The target is a plasmid stabilization protein from Bacillota.

Target sequence: MMFTLRFSRQAHKFLEKQPLDVRHRIRMALLELAKNPLANRQVKRLAGTDELLRLRIGDFRVVFSIEQEELLILIIAIGNRGDIYRRL

Starting nanobody sequence: QLQLVETGGGLVKPGGSLRLSCVVSGFNVNFYLWAWVRQAPGKELEWVSSIRDDFDDIYYEDSVKGRFTISTDNAKNTLYLQMSSLKPEDTAVYYCARARLLGRTIAYWGQGTQVTVSS

Computed backbone of the complex, before any changes:
Amino acid sequence: MMFTLRFSRQAHKFLEKQPLDVRHRIRMALLELAKNPLANRQVKRLAGTDELLRLRIGDFRVVFSIEQEELLILIIAIGNRGDIYRRL
Amino acid sequence: QLQLVETGGGLVKPGGSLRLSCVVSGFNVNFYLWAWVRQAPGKELEWVSSIRDDFDDIYYEDSVKGRFTISTDNAKNTLYLQMSSLKPEDTAVYYCARARLLGRTIAYWGQGTQVTVSS
């Protein structure tokens, strides 16, 4: 069963700034996440929260949460590994 | 570490207004689900309002719709509850909280601020 992706304002703006090939690469990884988020090997829980997960995409990180009952994945933030965690 | 400090409570007559503030330390107010909850004497906690600012999601409990407004100020990292047309049944301790994204459970909350609406 496939989850629906919902993007925060920050995540939308980040993607809009990326070159088309990078944007497509990230969107493809997010589509794969949406198919089975708990089995994805690039996912880890963020330290200090039980709710937040991160997906690794090369040098990019995606911070997200899962609303299981609604089959929703909330894409909270996207950024480079050096910068993403400062925003949280 | 997360710290939540509520201010702005007090005594007000019916029909009056108050603005509650919650200064958030340790986390960015724009990236989580934030809530105001309240507890009247002898009653259970009641969910008043919540906001996920970066998703443009705002919720109000039915009895406060049109009278209360939740908002954030990113520059001050502060959550607000503007209360107007206050009624005696709004009397409670109001808590600022970081809610869990799943369900209506509270991960962290402040010490609370008393709001009393009385003639």

Every verdict on binding here comes from assessing the interface of a predicted structure, so structures and outcomes alike are computed, not measured.

The first design puts glutamate in place of Asp53 in the nanobody's CDR2 (numbering is sequential along each chain). The aspartate holds target Arg9 through a salt bridge and a backbone hydrogen bond. The mutation is predicted to be tolerated, and the starting nanobody remains the current lead. Glutamate keeps both interactions, which suggests room for a longer acid, and elsewhere binder Arg100 gains a salt bridge to target Asp50.

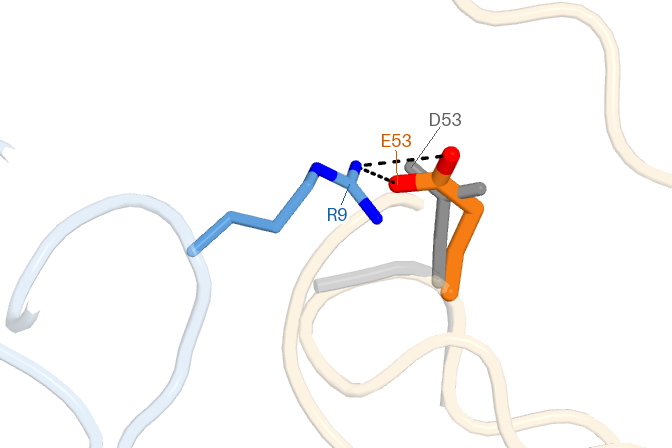
Glutamate in place of Asp53 beside target Arg9, with the old side chain gray, the new one orange and target residues blue. Dashes in these pictures mark polar contacts in a single prediction; only those that persist from model to model count as bonds in the text.

The next design combines glycine in place of Phe31, arginine in place of Asp53 and isoleucine in place of Ala99. Phe31, in CDR1, rests against target Ile76, Arg87 and Leu88, Asp53 pairs with target Arg9, and Ala99 in CDR3 has no consistent partner. Together they are predicted to be damaging. No reliable pose emerges, but removing the ring and facing Arg9 with a like charge are both plausible causes.

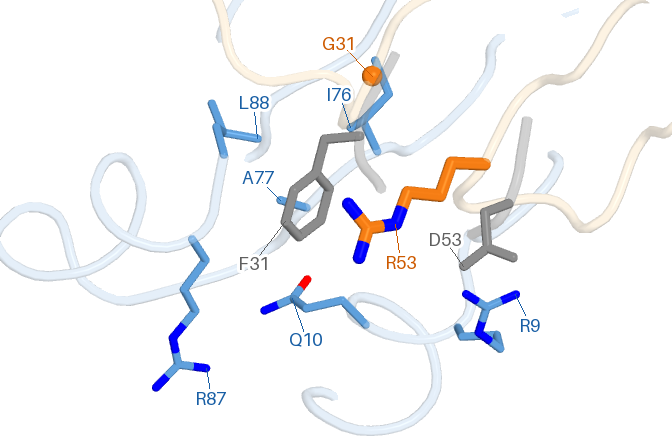
Glycine in place of Phe31 and arginine in place of Asp53, with target Arg9, Ile76, Arg87 and Leu88.

Asparagine in place of Phe31 comes with asparagine in place of Phe55 and aspartate in place of Leu101. Like Phe31, Phe55 in CDR2 touches target Ile76, and it also covers Arg6, Phe7, Ser8 and Leu74. The backbone of Leu101, in CDR3, hydrogen-bonds to target Glu51. This design is predicted to be severely damaging, and its placement is uncertain. Small polar groups probably cover the target's nonpolar strand surface poorly.

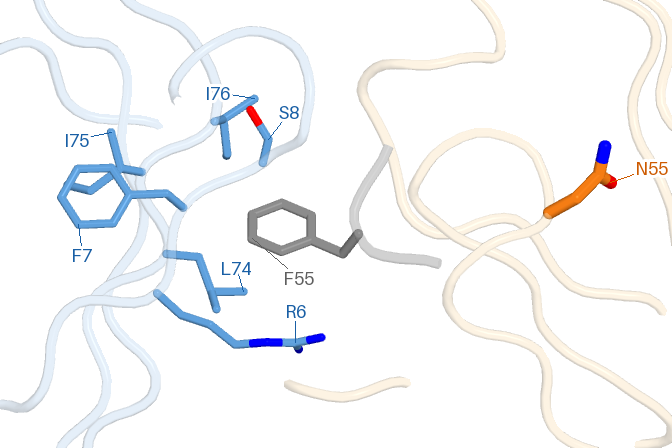
Asparagine in place of Phe55, overlaid on the current lead's pose, with target Arg6, Phe7, Leu74 and Ile76.

Another design carries isoleucine in place of Gly26, histidine in place of Asp54 and histidine in place of Phe55. Gly26 in CDR1 makes no regular contact, Asp54 bonds backbone to backbone with target Arg9, and Phe55 lies across the target's strands. The combination is predicted to be strongly damaging. With no dependable pose, the cause is open, though histidine may be too polar to replace the phenyl ring.

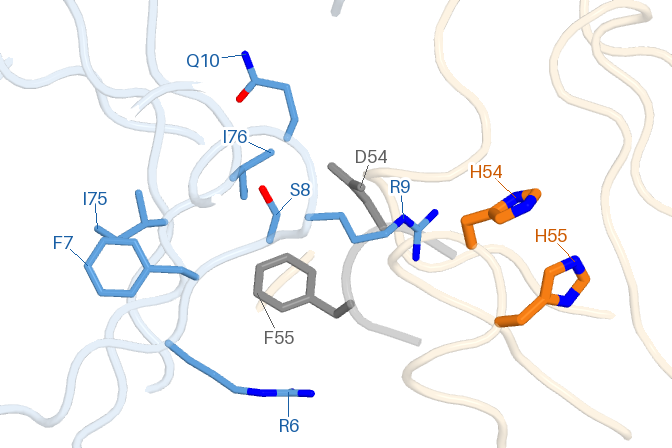
Histidine in place of both Asp54 and Phe55, overlaid on the current lead's pose, with target Arg6 through Gln10, Ile75 and Ile76.

Serine in place of Asp53 removes the charge that pairs with target Arg9. It is predicted to be tolerated, and the current lead stands. The backbone hydrogen bond survives without the salt bridge, and binder Arg100 again reaches target Asp50. The charge at position 53 thus appears dispensable.

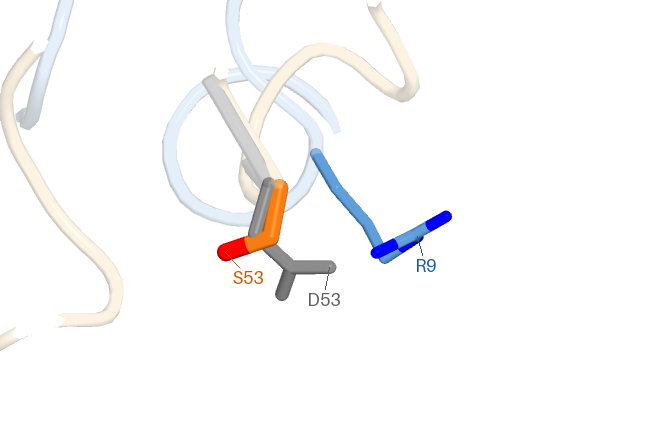
Serine in place of Asp53, beside target Arg9.

In CDR1, asparagine in place of Phe27 and proline in place of Tyr32 accompany threonine in place of Asp53, the CDR2 partner of target Arg9. Phe27 has no lasting target contact, while Tyr32 grazes target Leu52 and Leu88. The result is predicted to be highly damaging, and the complex cannot be modelled with confidence. Since position 53 accepts serine, a distorted CDR1 is a likelier explanation than the threonine.

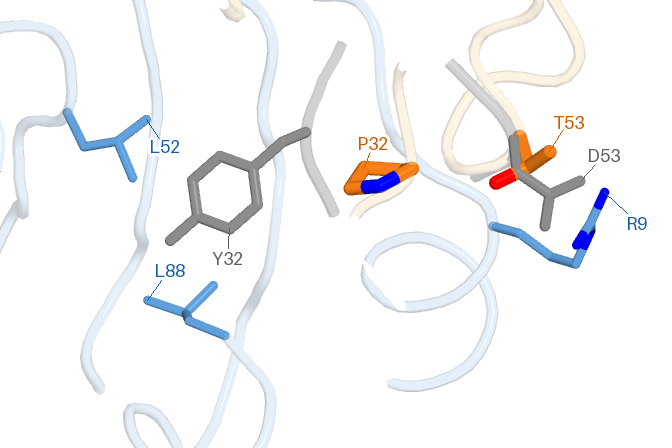
Threonine in place of Asp53 and proline in place of Tyr32, with target Arg9, Leu52 and Leu88.

Histidine in place of Asp56 alters another CDR2 acid that forms a salt bridge with target Arg9. The exchange is predicted to be neutral and is not kept. Histidine lies against the arginine and hydrogen-bonds to it, perhaps making up for the lost charge. Binder Arg100 also pairs with target Asp50.

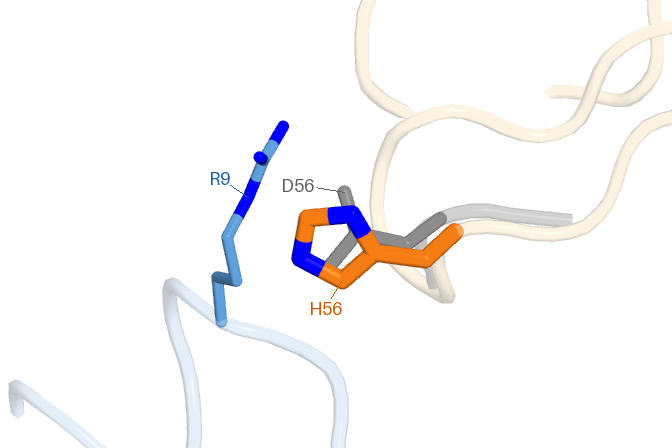
Histidine in place of Asp56, beside target Arg9.

Lysine in place of Arg52, glutamate in place of Asp53 and phenylalanine in place of Leu101 are tried together. Arg52, in CDR2, pairs with target Glu67 but sits near the like charge of target Arg6. Asp53 holds target Arg9, and Leu101 offers a backbone hydrogen bond to target Glu51. The design is predicted to be advantageous and becomes the current lead.

Phe101 spreads over target Leu52, Ser65, Leu74 and Ile76. Lys52 gives up Glu67 and touches Leu74, still near Arg6, while Glu53 keeps its hold on Arg9. Binder Asn28 gains a backbone hydrogen bond with target Leu88, and binder Arg100 pairs with target Asp50. Burial of nonpolar surface by the new ring is a likely reason, although its effect cannot be separated from the lysine's.

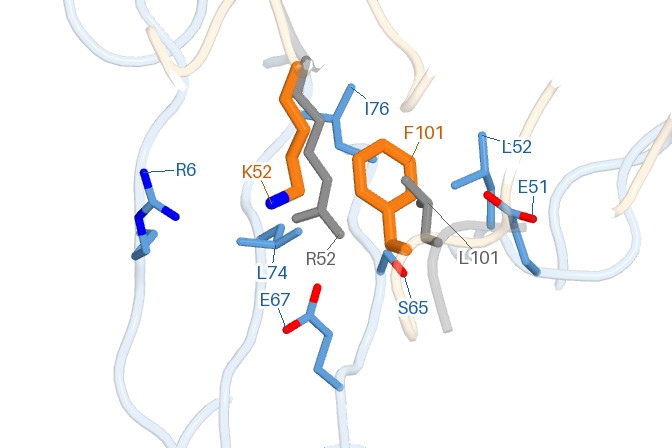
Phenylalanine in place of Leu101 and lysine in place of Arg52, with target Arg6, Leu52, Ser65, Glu67, Leu74 and Ile76.

On this background, leucine in place of Asp56 removes a salt bridge to target Arg9. The mutation is predicted to be damaging. Leucine leans on the arginine but, unlike histidine, cannot hydrogen-bond through its side chain, so it may be a poor neighbour for the charged group.

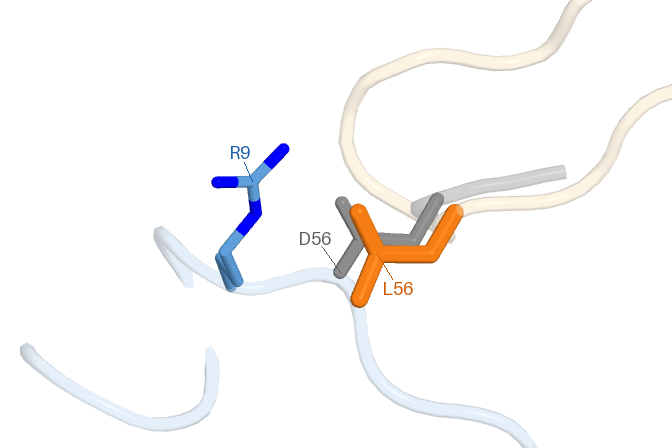
Leucine in place of Asp56, beside target Arg9.

Methionine in place of Phe55 replaces the ring lying on target Arg6, Phe7, Ser8, Leu74 and Ile76. This is predicted to be damaging. Methionine makes a backbone hydrogen bond to Arg6, but its packing shrinks to Ser8 and Leu74. Hydrophobicity alone seems insufficient where a flat ring can span the surface.

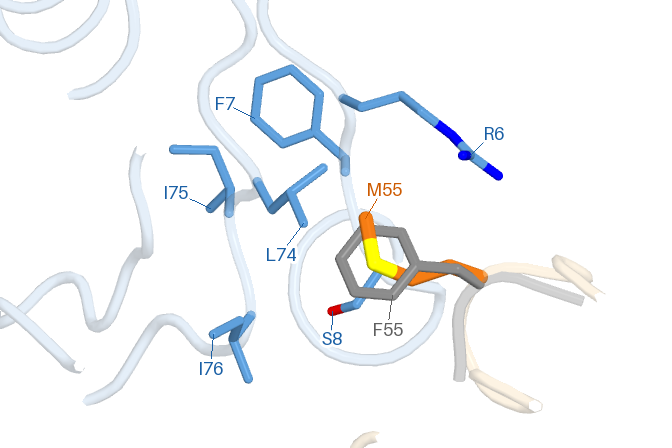
Methionine in place of Phe55, with target Arg6, Phe7, Ser8, Leu74 and Ile76.

Glycine in place of Asp56 deletes a side chain paired with target Arg9. The mutation is predicted to be advantageous and passes into the current lead. Gly56 has no persistent target contact, so contacts do not explain the gain. Its backbone freedom may ease the turn next to binder Phe55.

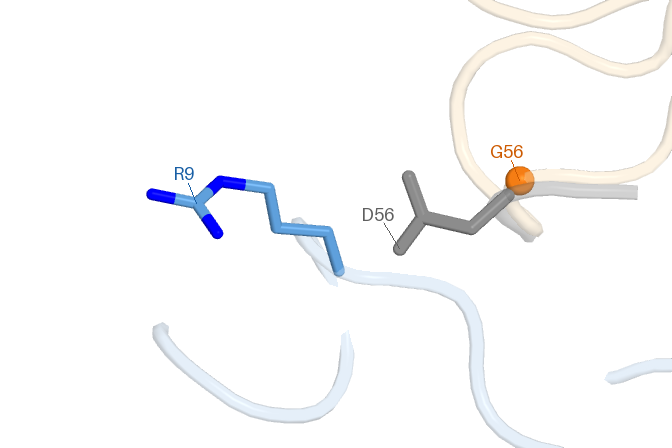
Glycine in place of Asp56, with target Arg9.

CDR2 next receives phenylalanine in place of Lys52, tyrosine in place of Asp54 and tryptophan in place of Phe55. Lys52 is near target Arg6, Asp54 fits against target Ser8 and Arg9 and bonds to the backbones of Arg9 and Gln10, and Phe55 covers the adjoining strands. The set is predicted to be severely damaging. No trustworthy pose results, and so much aromatic bulk may overcrowd a closely fitted loop.

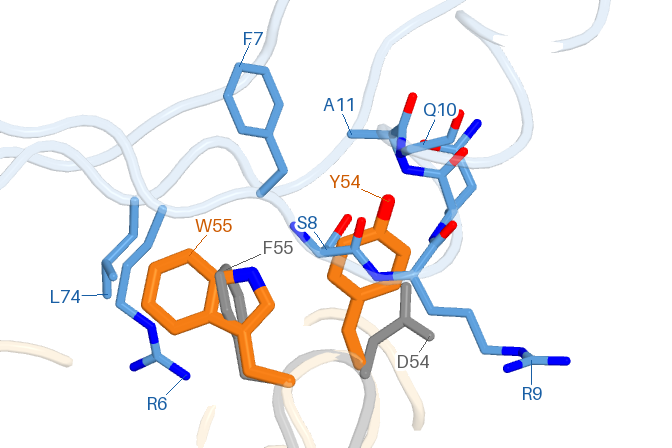
Tryptophan in place of Phe55 and tyrosine in place of Asp54, overlaid on the current lead's pose, with target Arg6 through His12 and Leu74.

Methionine in place of Trp34 changes a CDR1 residue that does not regularly touch the target. Predicted to be advantageous, this design becomes the current lead. Met34 also stays out of the interface, but the backbones of binder Phe101 and Leu102 now hydrogen-bond to target Glu51, and Phe101 presses against it. Binder Asn28 loses its bond to target Arg87 and its packing with Leu88, and binder Tyr32 eases off target Leu52. The effect is presumably indirect, through repacking beneath the loops.

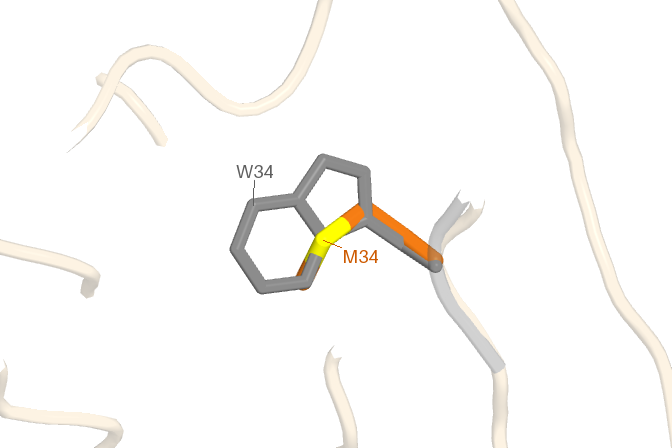
Methionine in place of Trp34, with no target residue near enough to draw.

Phenylalanine in place of Met34 is then joined by arginine in place of Lys52 and leucine in place of Phe101. Met34 has no target partner, Lys52 neighbours target Arg6, and Phe101 covers target Glu51, Leu52, Ser65, Leu74 and Ile76. The design is predicted to be very damaging. Leu101 retains only Glu51, while binder Phe31 loses target Gln10 and binder Leu102 its bond to Glu51. New salt bridges, from Arg52 to target Glu67 and from binder Arg98 to Glu51, apparently cannot repay the lost packing, though position 34 may share the blame.

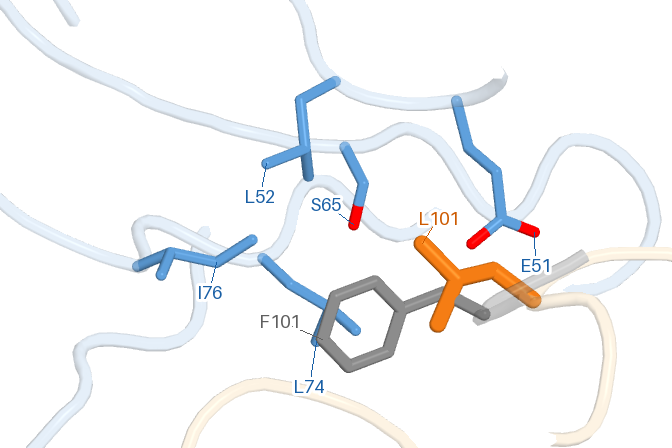
Leucine in place of Phe101, with target Glu51, Leu52, Ser65, Leu74 and Ile76.

A further design has isoleucine in place of Asn28, phenylalanine in place of Tyr32 and asparagine in place of Arg100. Asn28 shares a backbone hydrogen bond with target Leu88, Tyr32 brushes target Leu52 and Leu88, and Arg100 lies along target Asp50 and Glu51, pairing with the former. These mutations are predicted to be strongly damaging.

Ile28 meets target Arg87 and Phe32 meets Leu52, but Asn100 scarcely reaches Glu51, and binder Leu102 loses its bond there. Binder Lys52 trades proximity to target Arg6 for a salt bridge with Glu67, and binder Arg104 pairs with target Glu69. Weaker anchoring at the target's acidic loop and C-terminus probably outweighs these gains.

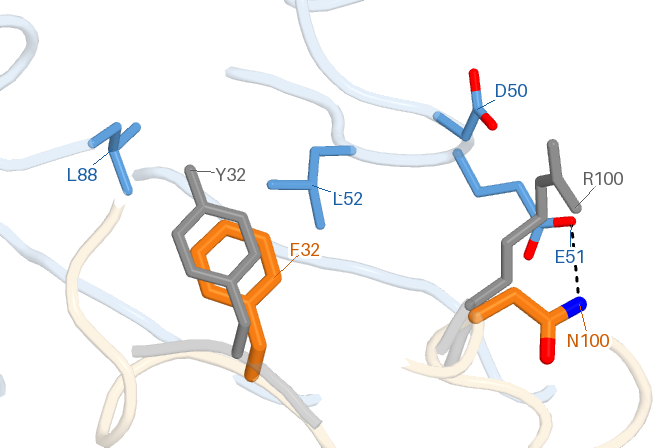
Phenylalanine in place of Tyr32 and asparagine in place of Arg100, with target Asp50, Glu51, Leu52 and Leu88.

Isoleucine in place of Phe31 is combined with arginine in place of Lys52 and leucine in place of Phe101. Phe31 touches target Gln10, Ile76, Arg87 and Leu88, Lys52 is close to target Arg6, and Phe101 covers the patch around target Leu74. The outcome is predicted to be damaging. Ile31 keeps only Ile76 and Leu88, Leu101 lies against target Glu51 and Glu67, and binder Asp54 loses its packing with target Ser8 and Arg9. Arg52 regains Glu67 and touches Leu74, yet the smaller aliphatic side chains seem to leave too much surface uncovered.

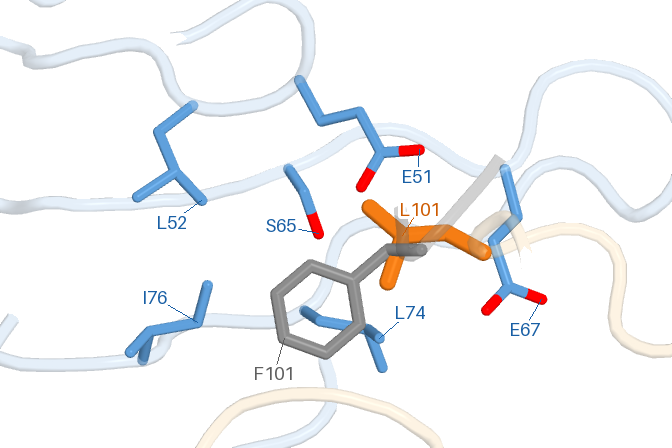
Leucine in place of Phe101, with target Glu51, Leu52, Ser65, Glu67, Leu74 and Ile76.

Aspartate in place of Gly56 returns the original acid to a position now lacking a partner. It is predicted to be tolerated, and the current lead keeps glycine. The salt bridge to target Arg9 reappears, while binder Leu102 loses its bond to target Glu51. Glycine's earlier advantage may therefore depend on the surrounding sequence.

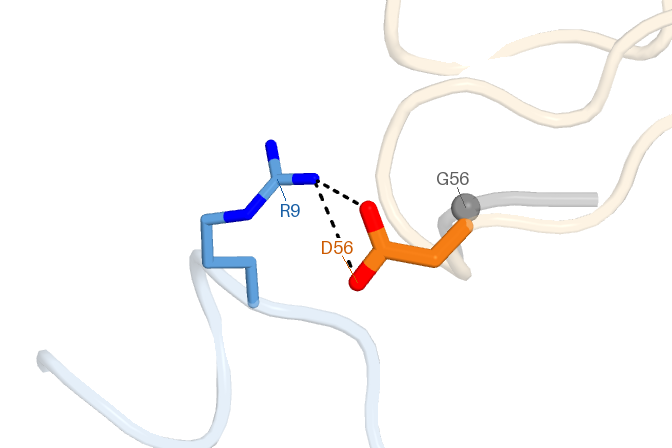
Aspartate in place of Gly56, beside target Arg9.

Serine in place of Leu33, threonine in place of Ile58 and leucine in place of Ala107 alter CDR1, CDR2 and CDR3 at sites without consistent target contact. The design is predicted to be advantageous and takes over as the current lead. Leu107 only skims target Glu51, which loses its packing with binder Phe101 and its bond to binder Leu102. Binder Lys52 is no longer close to target Arg6, which may relieve repulsion, but the contacts give no clear explanation.

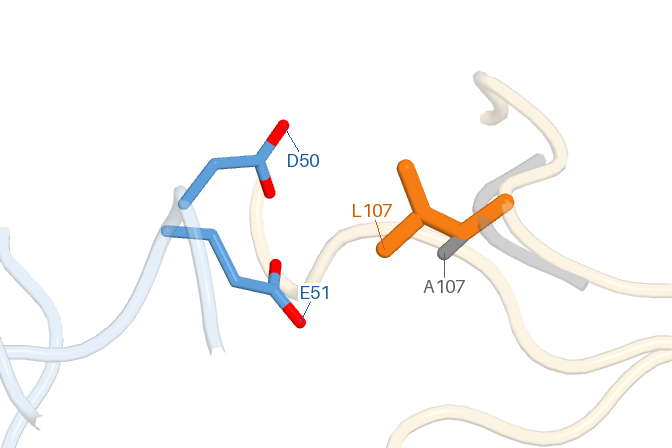
Leucine in place of Ala107, with target Asp50 and Glu51.

This design is the best overall and is predicted to bind far better than the starting nanobody. It carries Ser33, Met34, Lys52, Glu53, Gly56, Thr58, Phe101 and Leu107.

Final sequence: QLQLVETGGGLVKPGGSLRLSCVVSGFNVNFYSMAWVRQAPGKELEWVSSIKEDFGDTYYEDSVKGRFTISTDNAKNTLYLQMSSLKPEDTAVYYCARARFLGRTILYWGQGTQVTVSS

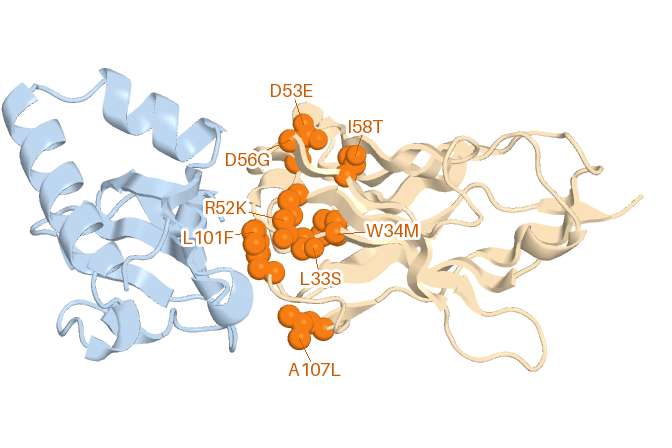
The whole final complex, with the target pale blue, the binder pale orange and side chains that differ from the start as orange spheres.

Against this target, the predictions favor phenylalanine at binder positions 31, 55 and 101, converging on the nonpolar surface around target Ile76. The evidence is cleanest at 55, because the other rings change only alongside further mutations. Around this core they favor keeping polar anchors: Asp54 against the target's Ser8 to Gln10, Asp57 paired with target Arg6, Asn28 and Tyr32 hydrogen-bonded to target Leu88, and Arg100 beside the acidic loop at target Glu51. None of these is tested alone.

Binder position 53 bonds through its backbone and accepts either acid or serine, while 56 accepts glycine, aspartate or histidine. Lysine at 52 is favored in company with Phe101, and methionine at 34 helps from outside the interface. The changes to avoid, by these predictions, are shrinking the central rings or making them polar, placing leucine at 56, crowding CDR2 with large aromatics, and trading nonpolar packing for extra salt bridges.